# Mutational analysis of a minibinder against a Thermaceae YPEB domain protein

The target was a peptidase propeptide and YPEB domain protein from Thermaceae, possibly represented by a single domain. Its binding site comprised an exposed strand edge and an adjacent hydrophobic patch, bordered by a helix and by charged side chains.

Target sequence: MWVFLPFLLAWSLAQGPPQLTPEQTYTLAAPYLGQATLQQVYKFSYGLKPKERLLVYELRVPGVELWVEAGTRRVVLFRPKGIPKHLAEPHLPFPQVLTLVRNRYGEPWHLELKPKPKERLLVWEAKGSFGEVWLEANTGKEVLRR

Starting minibinder, 68 residues: MSDLEEMKELIRRIKNGEGNEEIYQRLDEVAKEYARKNNLKPGEMVEGVKFSLDDDGDVIFILDEDDI

Each mutant was built on the best design so far, termed the incumbent, and compared with it. All structures and outcomes were computed predictions, and none was confirmed by experiment.

## 1. G19A, V46I and L63F

Binder Leu63, just beyond the second strand, lay against target Tyr32, Val75, Val76 and Phe78. In the binder's loops, Gly19 grazed the target and Val46 made no steady contact. For predicted binding, the combination was detrimental. Phe63 kept the leucine's contacts, but binder Tyr24 lost a hydrogen bond to the backbone of target Leu33, suggesting that added bulk shifted the fit.

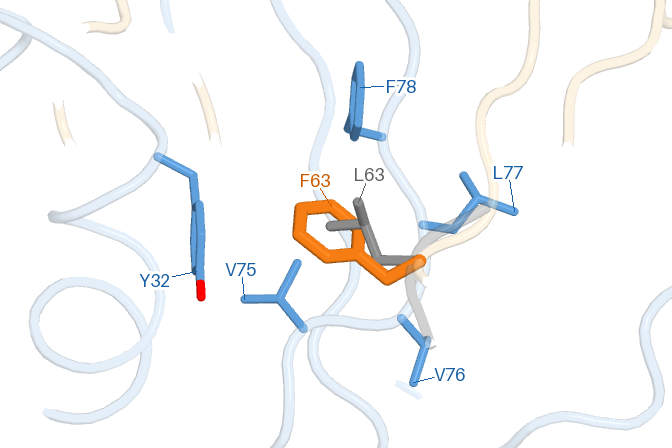
L63F is shown with target Tyr32 and Val75 to Phe78, the old side chain in gray, the new in orange and target residues in blue. These views use one predicted model apiece and draw its polar contacts as dashes; the discussion ignores those that don't recur across predictions.

## 2. I60L, L63G and D64N

Besides Leu63, these mutations replaced binder Ile60, which rested on target Leu77 and Arg79, and Asp64, which brushed target Arg74. They appeared to impair predicted binding severely. No reliable pose emerged, plausibly because glycine removed a hydrophobic anchor and made the backbone more flexible.

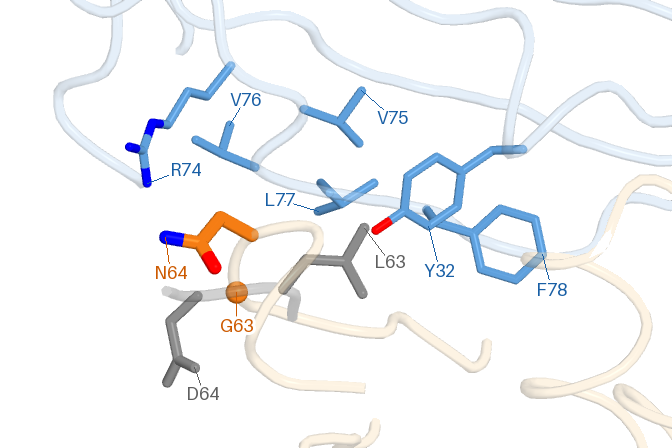
L63G and D64N are shown with target Tyr32 and Arg74 to Phe78.

## 3. D54G, F61W and L63Q

Binder Asp54 formed a salt bridge with target Arg79. Binder Phe61, near the Leu63 anchor, paired its backbone with target Phe78 and packed against Phe78 and Pro80. The mutant was predicted to underperform the incumbent by a wide margin. It could not be placed confidently, and the lost charge, larger ring and polar glutamine could each have contributed.

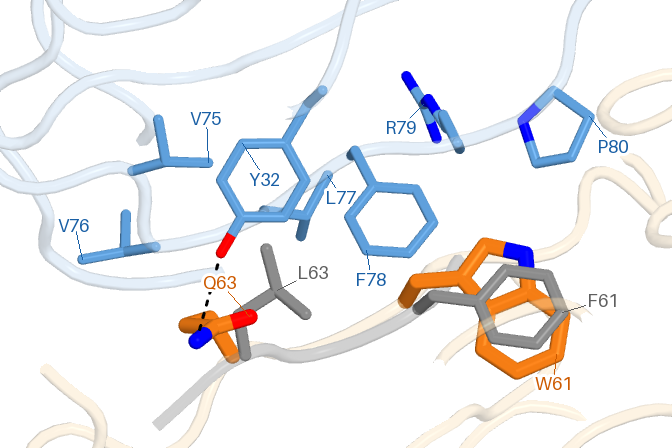
L63Q and F61W are shown with target Tyr32 and Val75 to Pro80.

## 4. Y24W, I60V and L63I

Tyr24, on the binder's second helix, hydrogen-bonded to the target backbone at Tyr32 and Leu33 and touched Gly63 and Val64. Binder Ile60 and Leu63 lined the target strand. The modelled grip of this mutant tightened, and it became the incumbent. Trp24 gave up the hydrogen bonds but covered target Leu33 and Val61 to Val64, while Val60 and Ile63 kept most earlier contacts and binder Ile62 gained target Leu77. The broad indole probably suited this nonpolar patch, although its effect was not isolated.

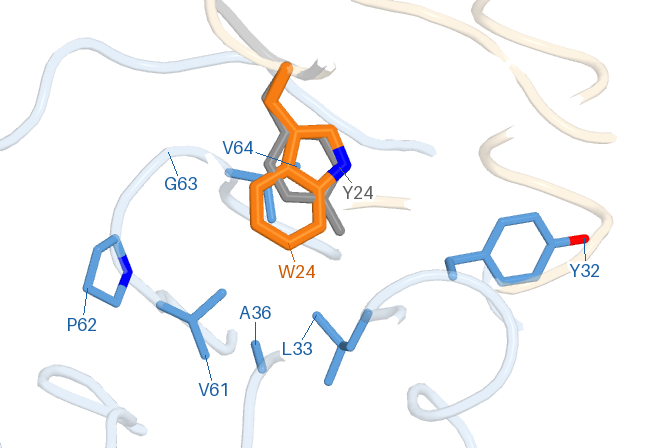
Y24W is shown with target Tyr32, Leu33, Ala36 and Val61 to Val64.

## 5. D28R, I63F and E65L

Binder Asp28, on the second helix, touched target Pro80. In the binder's tail, Ile63 met target Tyr32, Val76 and Phe78, and Glu65 met target Arg74. The predicted interaction suffered. Arg28 additionally reached target Lys81 and Phe63 reached target Val75, while binder Glu21 left target Pro62. The contacts offered no clear explanation.

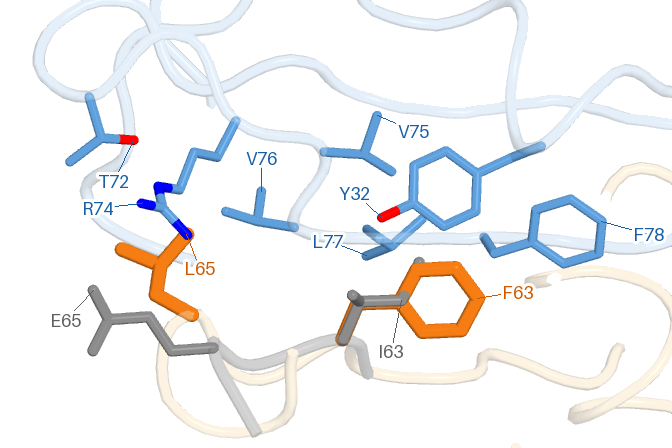
I63F and E65L are shown with target Tyr32, Thr72 and Arg74 to Phe78.

## 6. L27I, D28A and S52Y

On the binder's second helix, Leu27 lay against target Phe78 and Pro80, and Asp28 against the same proline. Ser52, on its first strand, had no steady partner. The mutations helped computed binding and were carried forward. Ala28 still touched the proline, Ile27 only grazed it, and Tyr52 brushed target Glu52 and Leu77. Removing a carboxylate beside a nonpolar ring may have helped, since little packing was gained.

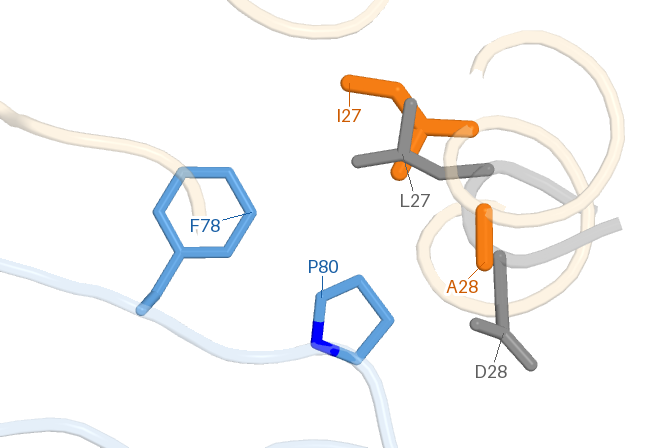
L27I and D28A are shown with target Phe78 and Pro80.

## 7. K15R, G17H and F61H

Binder Lys15, on the first helix, and Gly17, in the next loop, lightly touched target Pro31, while binder Phe61 sat on target Phe78 and Pro80. For predicted binding, this set was strongly detrimental. The pose was uncertain, perhaps because polar histidine poorly replaced a phenyl ring on a hydrophobic surface.

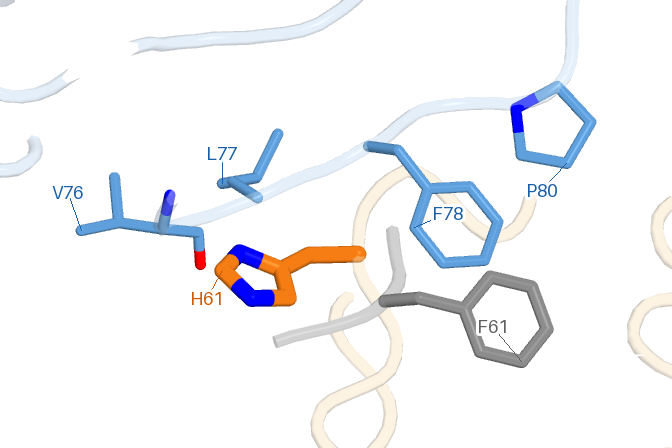
F61H, laid onto the earlier design's pose, is shown with target Val76, Leu77, Phe78 and Pro80.

## 8. I62V, E65R and I68T

Binder Ile62 contacted target Leu77, Glu65 contacted target Arg74, and the terminal Ile68 skimmed target Tyr32 and Arg74. The mutations appeared to have little effect on predicted binding and were not retained. Val62 lost its packing, Thr68 had no steady contact, and Arg65 lay against the like-charged target Arg74. These peripheral contacts seemed to matter little.

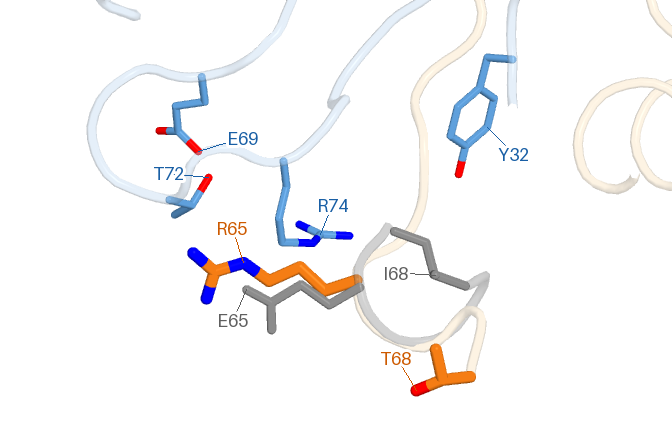
E65R and I68T are shown with target Tyr32, Glu69, Thr72 and Arg74.

## 9. W24Y, V59P and E65D

Binder Trp24 covered target Leu33, Val61, Gly63 and Val64, Val59 grazed target Phe78 to Pro80, and Glu65 touched target Arg74. The mutant roughly matched the incumbent in modelled binding and did not replace it. Tyr24 hydrogen-bonded to the backbone of target Tyr32 and packed against target Val64, Phe78 and Pro80, possibly compensating for the lost indole. Pro59 and Asp65 made only glancing contact.

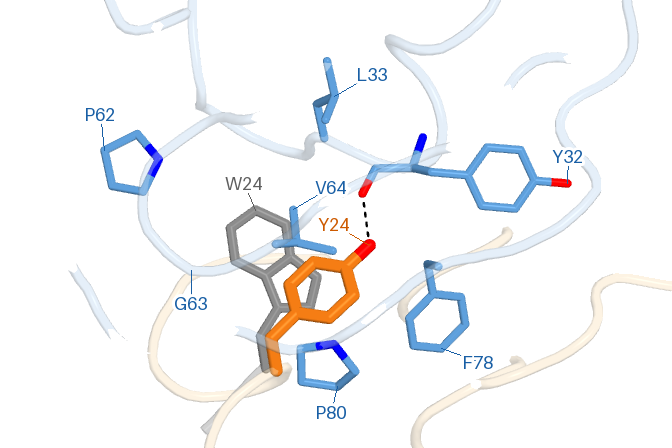
W24Y is shown with target Tyr32, Leu33, Val64, Phe78 and Pro80.

## 10. W24Y, F61M and I63F

Binder Trp24 occupied the hydrophobic patch, while Phe61 and Ile63 flanked target Phe78. The predicted grip loosened greatly, and no dependable pose was found. Since tyrosine had been tolerated in mutant 9, the flexible Met61 and bulky Phe63 were the likelier causes.

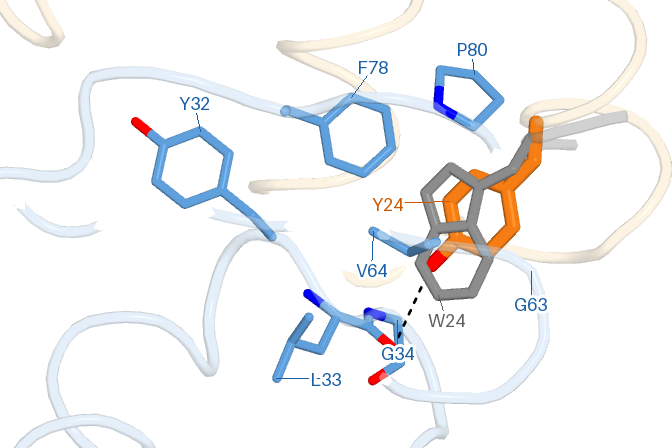
W24Y is shown with target Tyr32 to Gly34, Gly63, Val64, Phe78 and Pro80.

## 11. D3E, G48E and E65D

Binder Asp3, on the first helix, and Gly48, in a loop, had no steady target contact, whereas Glu65 leaned on target Arg74. The computed interaction benefited, and this mutant became the incumbent. None of the new residues steadily touched the target, so contacts did not explain the gain. An effect on the binder's fold or overall charge was possible.

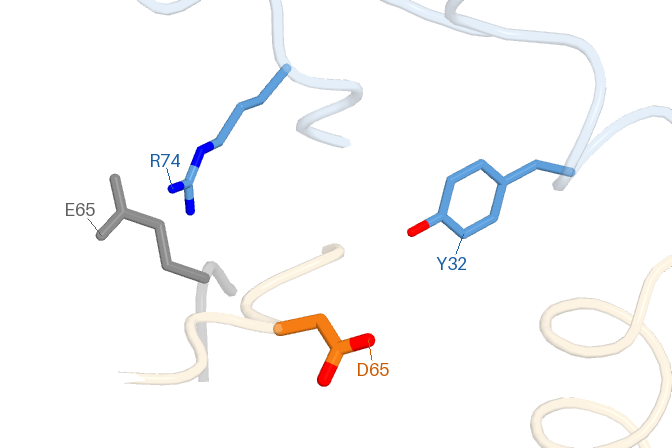
E65D is shown with target Tyr32 and Arg74.

## 12. E18T, D54W and F61V

Binder Glu18 was a loop residue without a steady partner, Asp54 bridged to target Arg79, and Phe61 spanned target Phe78 and Pro80. The mutations hurt predicted binding badly. Val61 kept the backbone hydrogen bond but no longer reached Pro80, and Trp54 lay on target Glu52 and Arg79. Binder Asp56 and Asp58 took over the salt bridge, which pointed toward the missing phenyl ring as a cause.

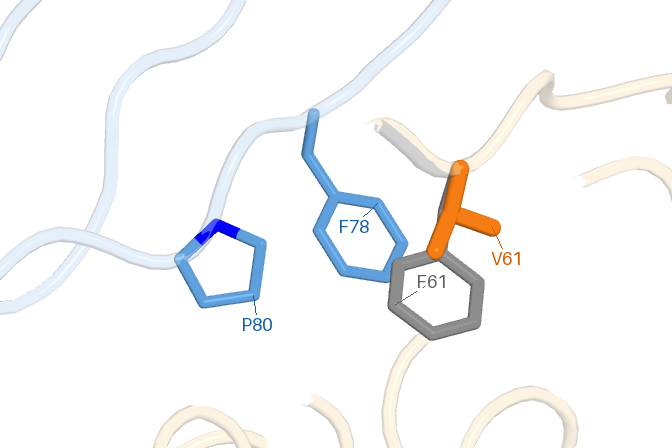
F61V is shown with target Phe78 and Pro80.

## 13. V59P, V60I and I63L

Binder Val59 skimmed the target strand, Val60 met target Leu77 and Arg79, and Ile63 met target Tyr32 and Val75 to Phe78. For predicted binding, the set was essentially neutral, and the incumbent stood. Ile60 and Leu63 reproduced their predecessors' contacts, suggesting that similar aliphatic side chains were interchangeable here.

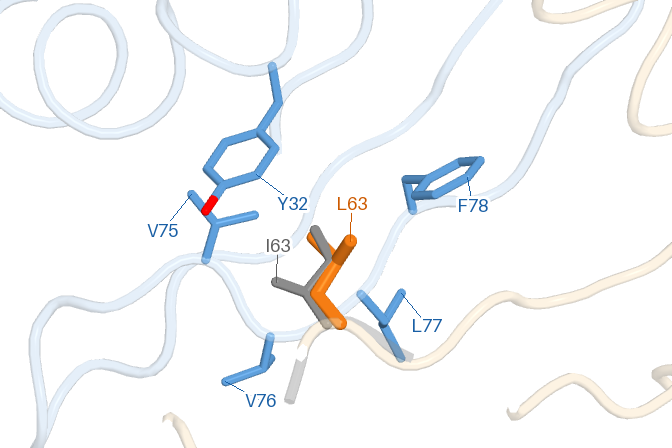
I63L is shown with target Tyr32 and Val75 to Phe78.

## 14. W24M, I27V and D55E

Binder Trp24 filled the hydrophobic patch, Ile27 brushed target Phe78 and Pro80, and the loop residue Asp55 formed a salt bridge with target Lys51. The mutations appeared to impair modelled binding greatly. Met24 reached only target Val64 and Phe78, Glu55 lost the bridge, and binder Glu21 left target Pro62 and Ile83. Reduced packing and the lost ion pair probably both contributed.

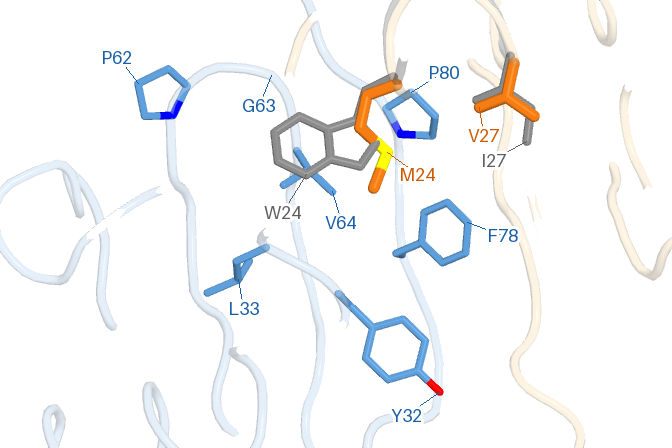
W24M and I27V are shown with target Tyr32, Leu33, Val64, Phe78 and Pro80.

## 15. G19N, V59F and D66I

Binder Gly19 grazed target Leu33 to Gln35, Val59 grazed target Phe78 to Pro80, and Asp66 had no steady partner. The mutant fell far short of the incumbent in predicted binding. Without a trustworthy pose the cause remained open, although larger residues at binder positions 19 and 59 might have crowded the interface or disturbed the fold.

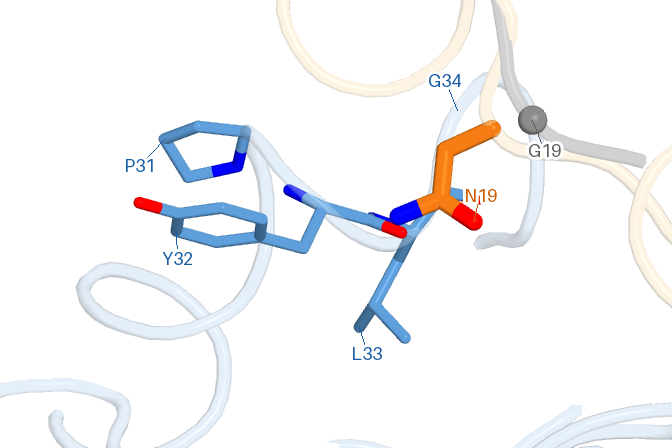
G19N, laid onto the earlier design's pose, is shown with target Pro31 to Gly34.

## 16. Y52K, D55S and F61A

Binder Tyr52 lightly touched target Glu52 and Arg79, Asp55 paired with target Lys51, and Phe61 rested on target Phe78 and Pro80. The computed grip loosened sharply. Lys52 made no steady contact, Ser55 could not form the salt bridge, and Ala61 lost Pro80 while keeping its backbone bond. As in mutant 12, strand pairing seemed insufficient without the surrounding side chains.

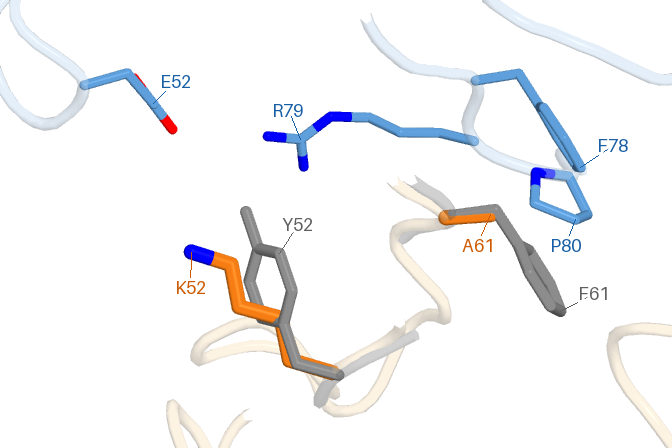
F61A and Y52K are shown with target Glu52 and Phe78 to Pro80.

## 17. W24Y, I27L and D55K

Binder Trp24 lay on the hydrophobic patch, Ile27 skimmed target Phe78 and Pro80, and Asp55 bridged to target Lys51. The predicted interaction suffered. Tyr24 bonded to the backbone of target Tyr32 and Leu27 packed against target Phe78, but Lys55 now faced another lysine. Charge repulsion was the most plausible cause, though it was not tested alone.

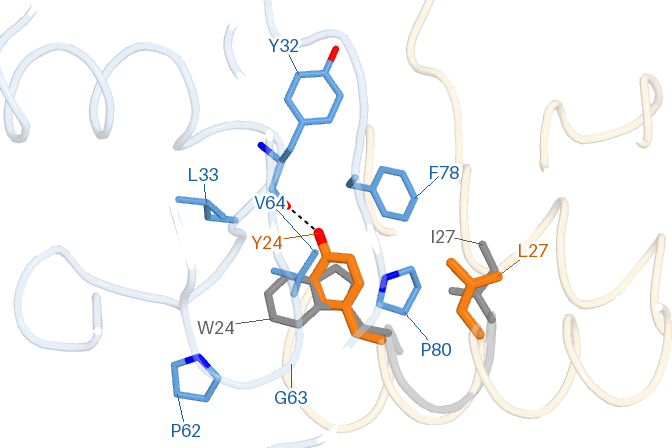
W24Y and I27L are shown with target Tyr32, Gly63, Val64, Phe78 and Pro80.

## 18. G17N, G19L and F61A

Binder Gly17 and Gly19 skirted the target around Gly34, and binder Phe61 covered target Phe78 and Pro80. The mutations hurt modelled binding severely, leaving no credible pose. Loss of the ring was again a likely factor, perhaps compounded by strain in a loop deprived of its glycines.

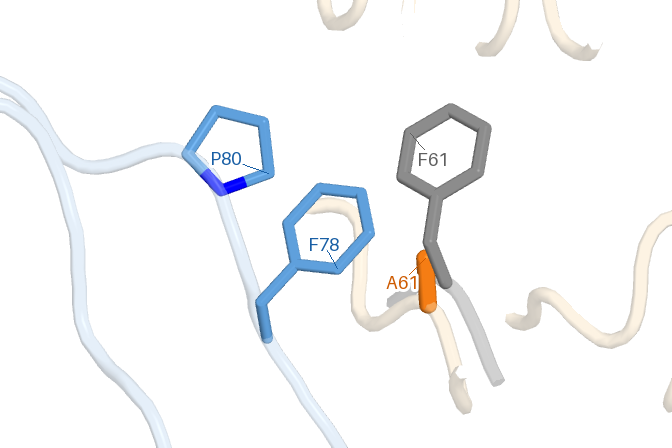
F61A is shown with target Phe78 and Pro80.

## 19. W24Y, Y52P and V60I

Binder Trp24 contacted the hydrophobic patch, Tyr52 brushed target Glu52 and Arg79, and Val60 met target Leu77 and Arg79. For predicted binding, the combination was highly detrimental. Tyr24 and Ile60 made the same contacts as in the starting design, and Pro52 made no steady ones. Because the first two had been tolerated in mutants 9 and 13, proline, which lacks a backbone hydrogen-bond donor, may have disrupted the binder's first strand.

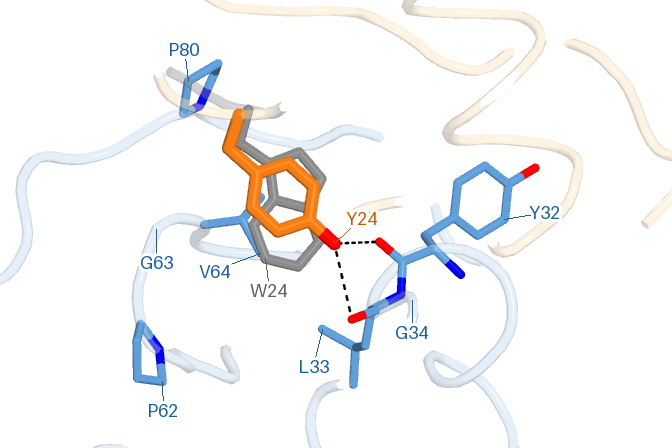
W24Y is shown with target Tyr32 to Gly34, Pro62 to Val64 and Pro80.

## The resulting design and the target's preferences

Mutant 11 was the best design overall, with predicted binding far better than that of the start and a confidently modelled interface. It carried D3E, Y24W, L27I, D28A, G48E, S52Y, I60V, L63I and E65D.

Final sequence: MSELEEMKELIRRIKNGEGNEEIWQRIAEVAKEYARKNNLKPGEMVEEVKFYLDDDGDVVFIIDDDDI

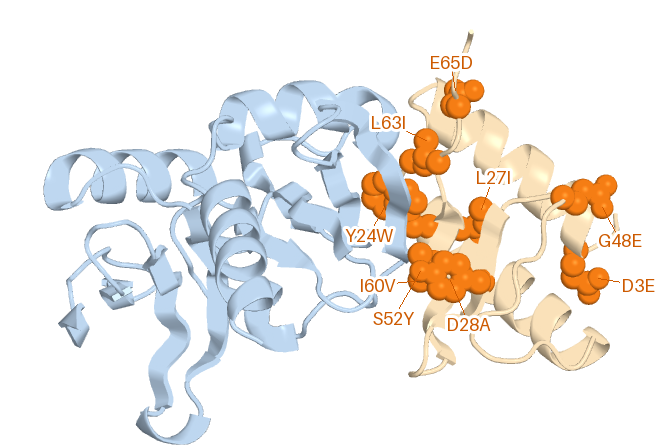
The final complex is shown with the target in pale blue, the binder in pale orange and side chains that differ from the start as orange spheres.

Because mutations always came in groups, preferences at single positions remained inferences. The predictions favored a binder that paired its backbone with target Val76 and Phe78 and covered the neighboring surface with hydrophobic side chains. Binder Phe61, against target Phe78 and Pro80, appeared central, as every mutant that replaced it fared far worse. Binder position 63 suited leucine or isoleucine, and position 60 valine or isoleucine. Position 24 favored a large aromatic residue over the patch around target Leu33 and Val64, with tryptophan in the best design and tyrosine comparable in one mutant.

At the rim, the predictions favored binder Asp54 and Asp55 opposite target Arg79 and Lys51, and accommodated a small Ala28 against target Pro80. They disfavored mutants with phenylalanine, glycine or glutamine at binder position 63, proline at 52, or replacements for Gly19 or Asp55, including even the charge-conserving glutamate at 55.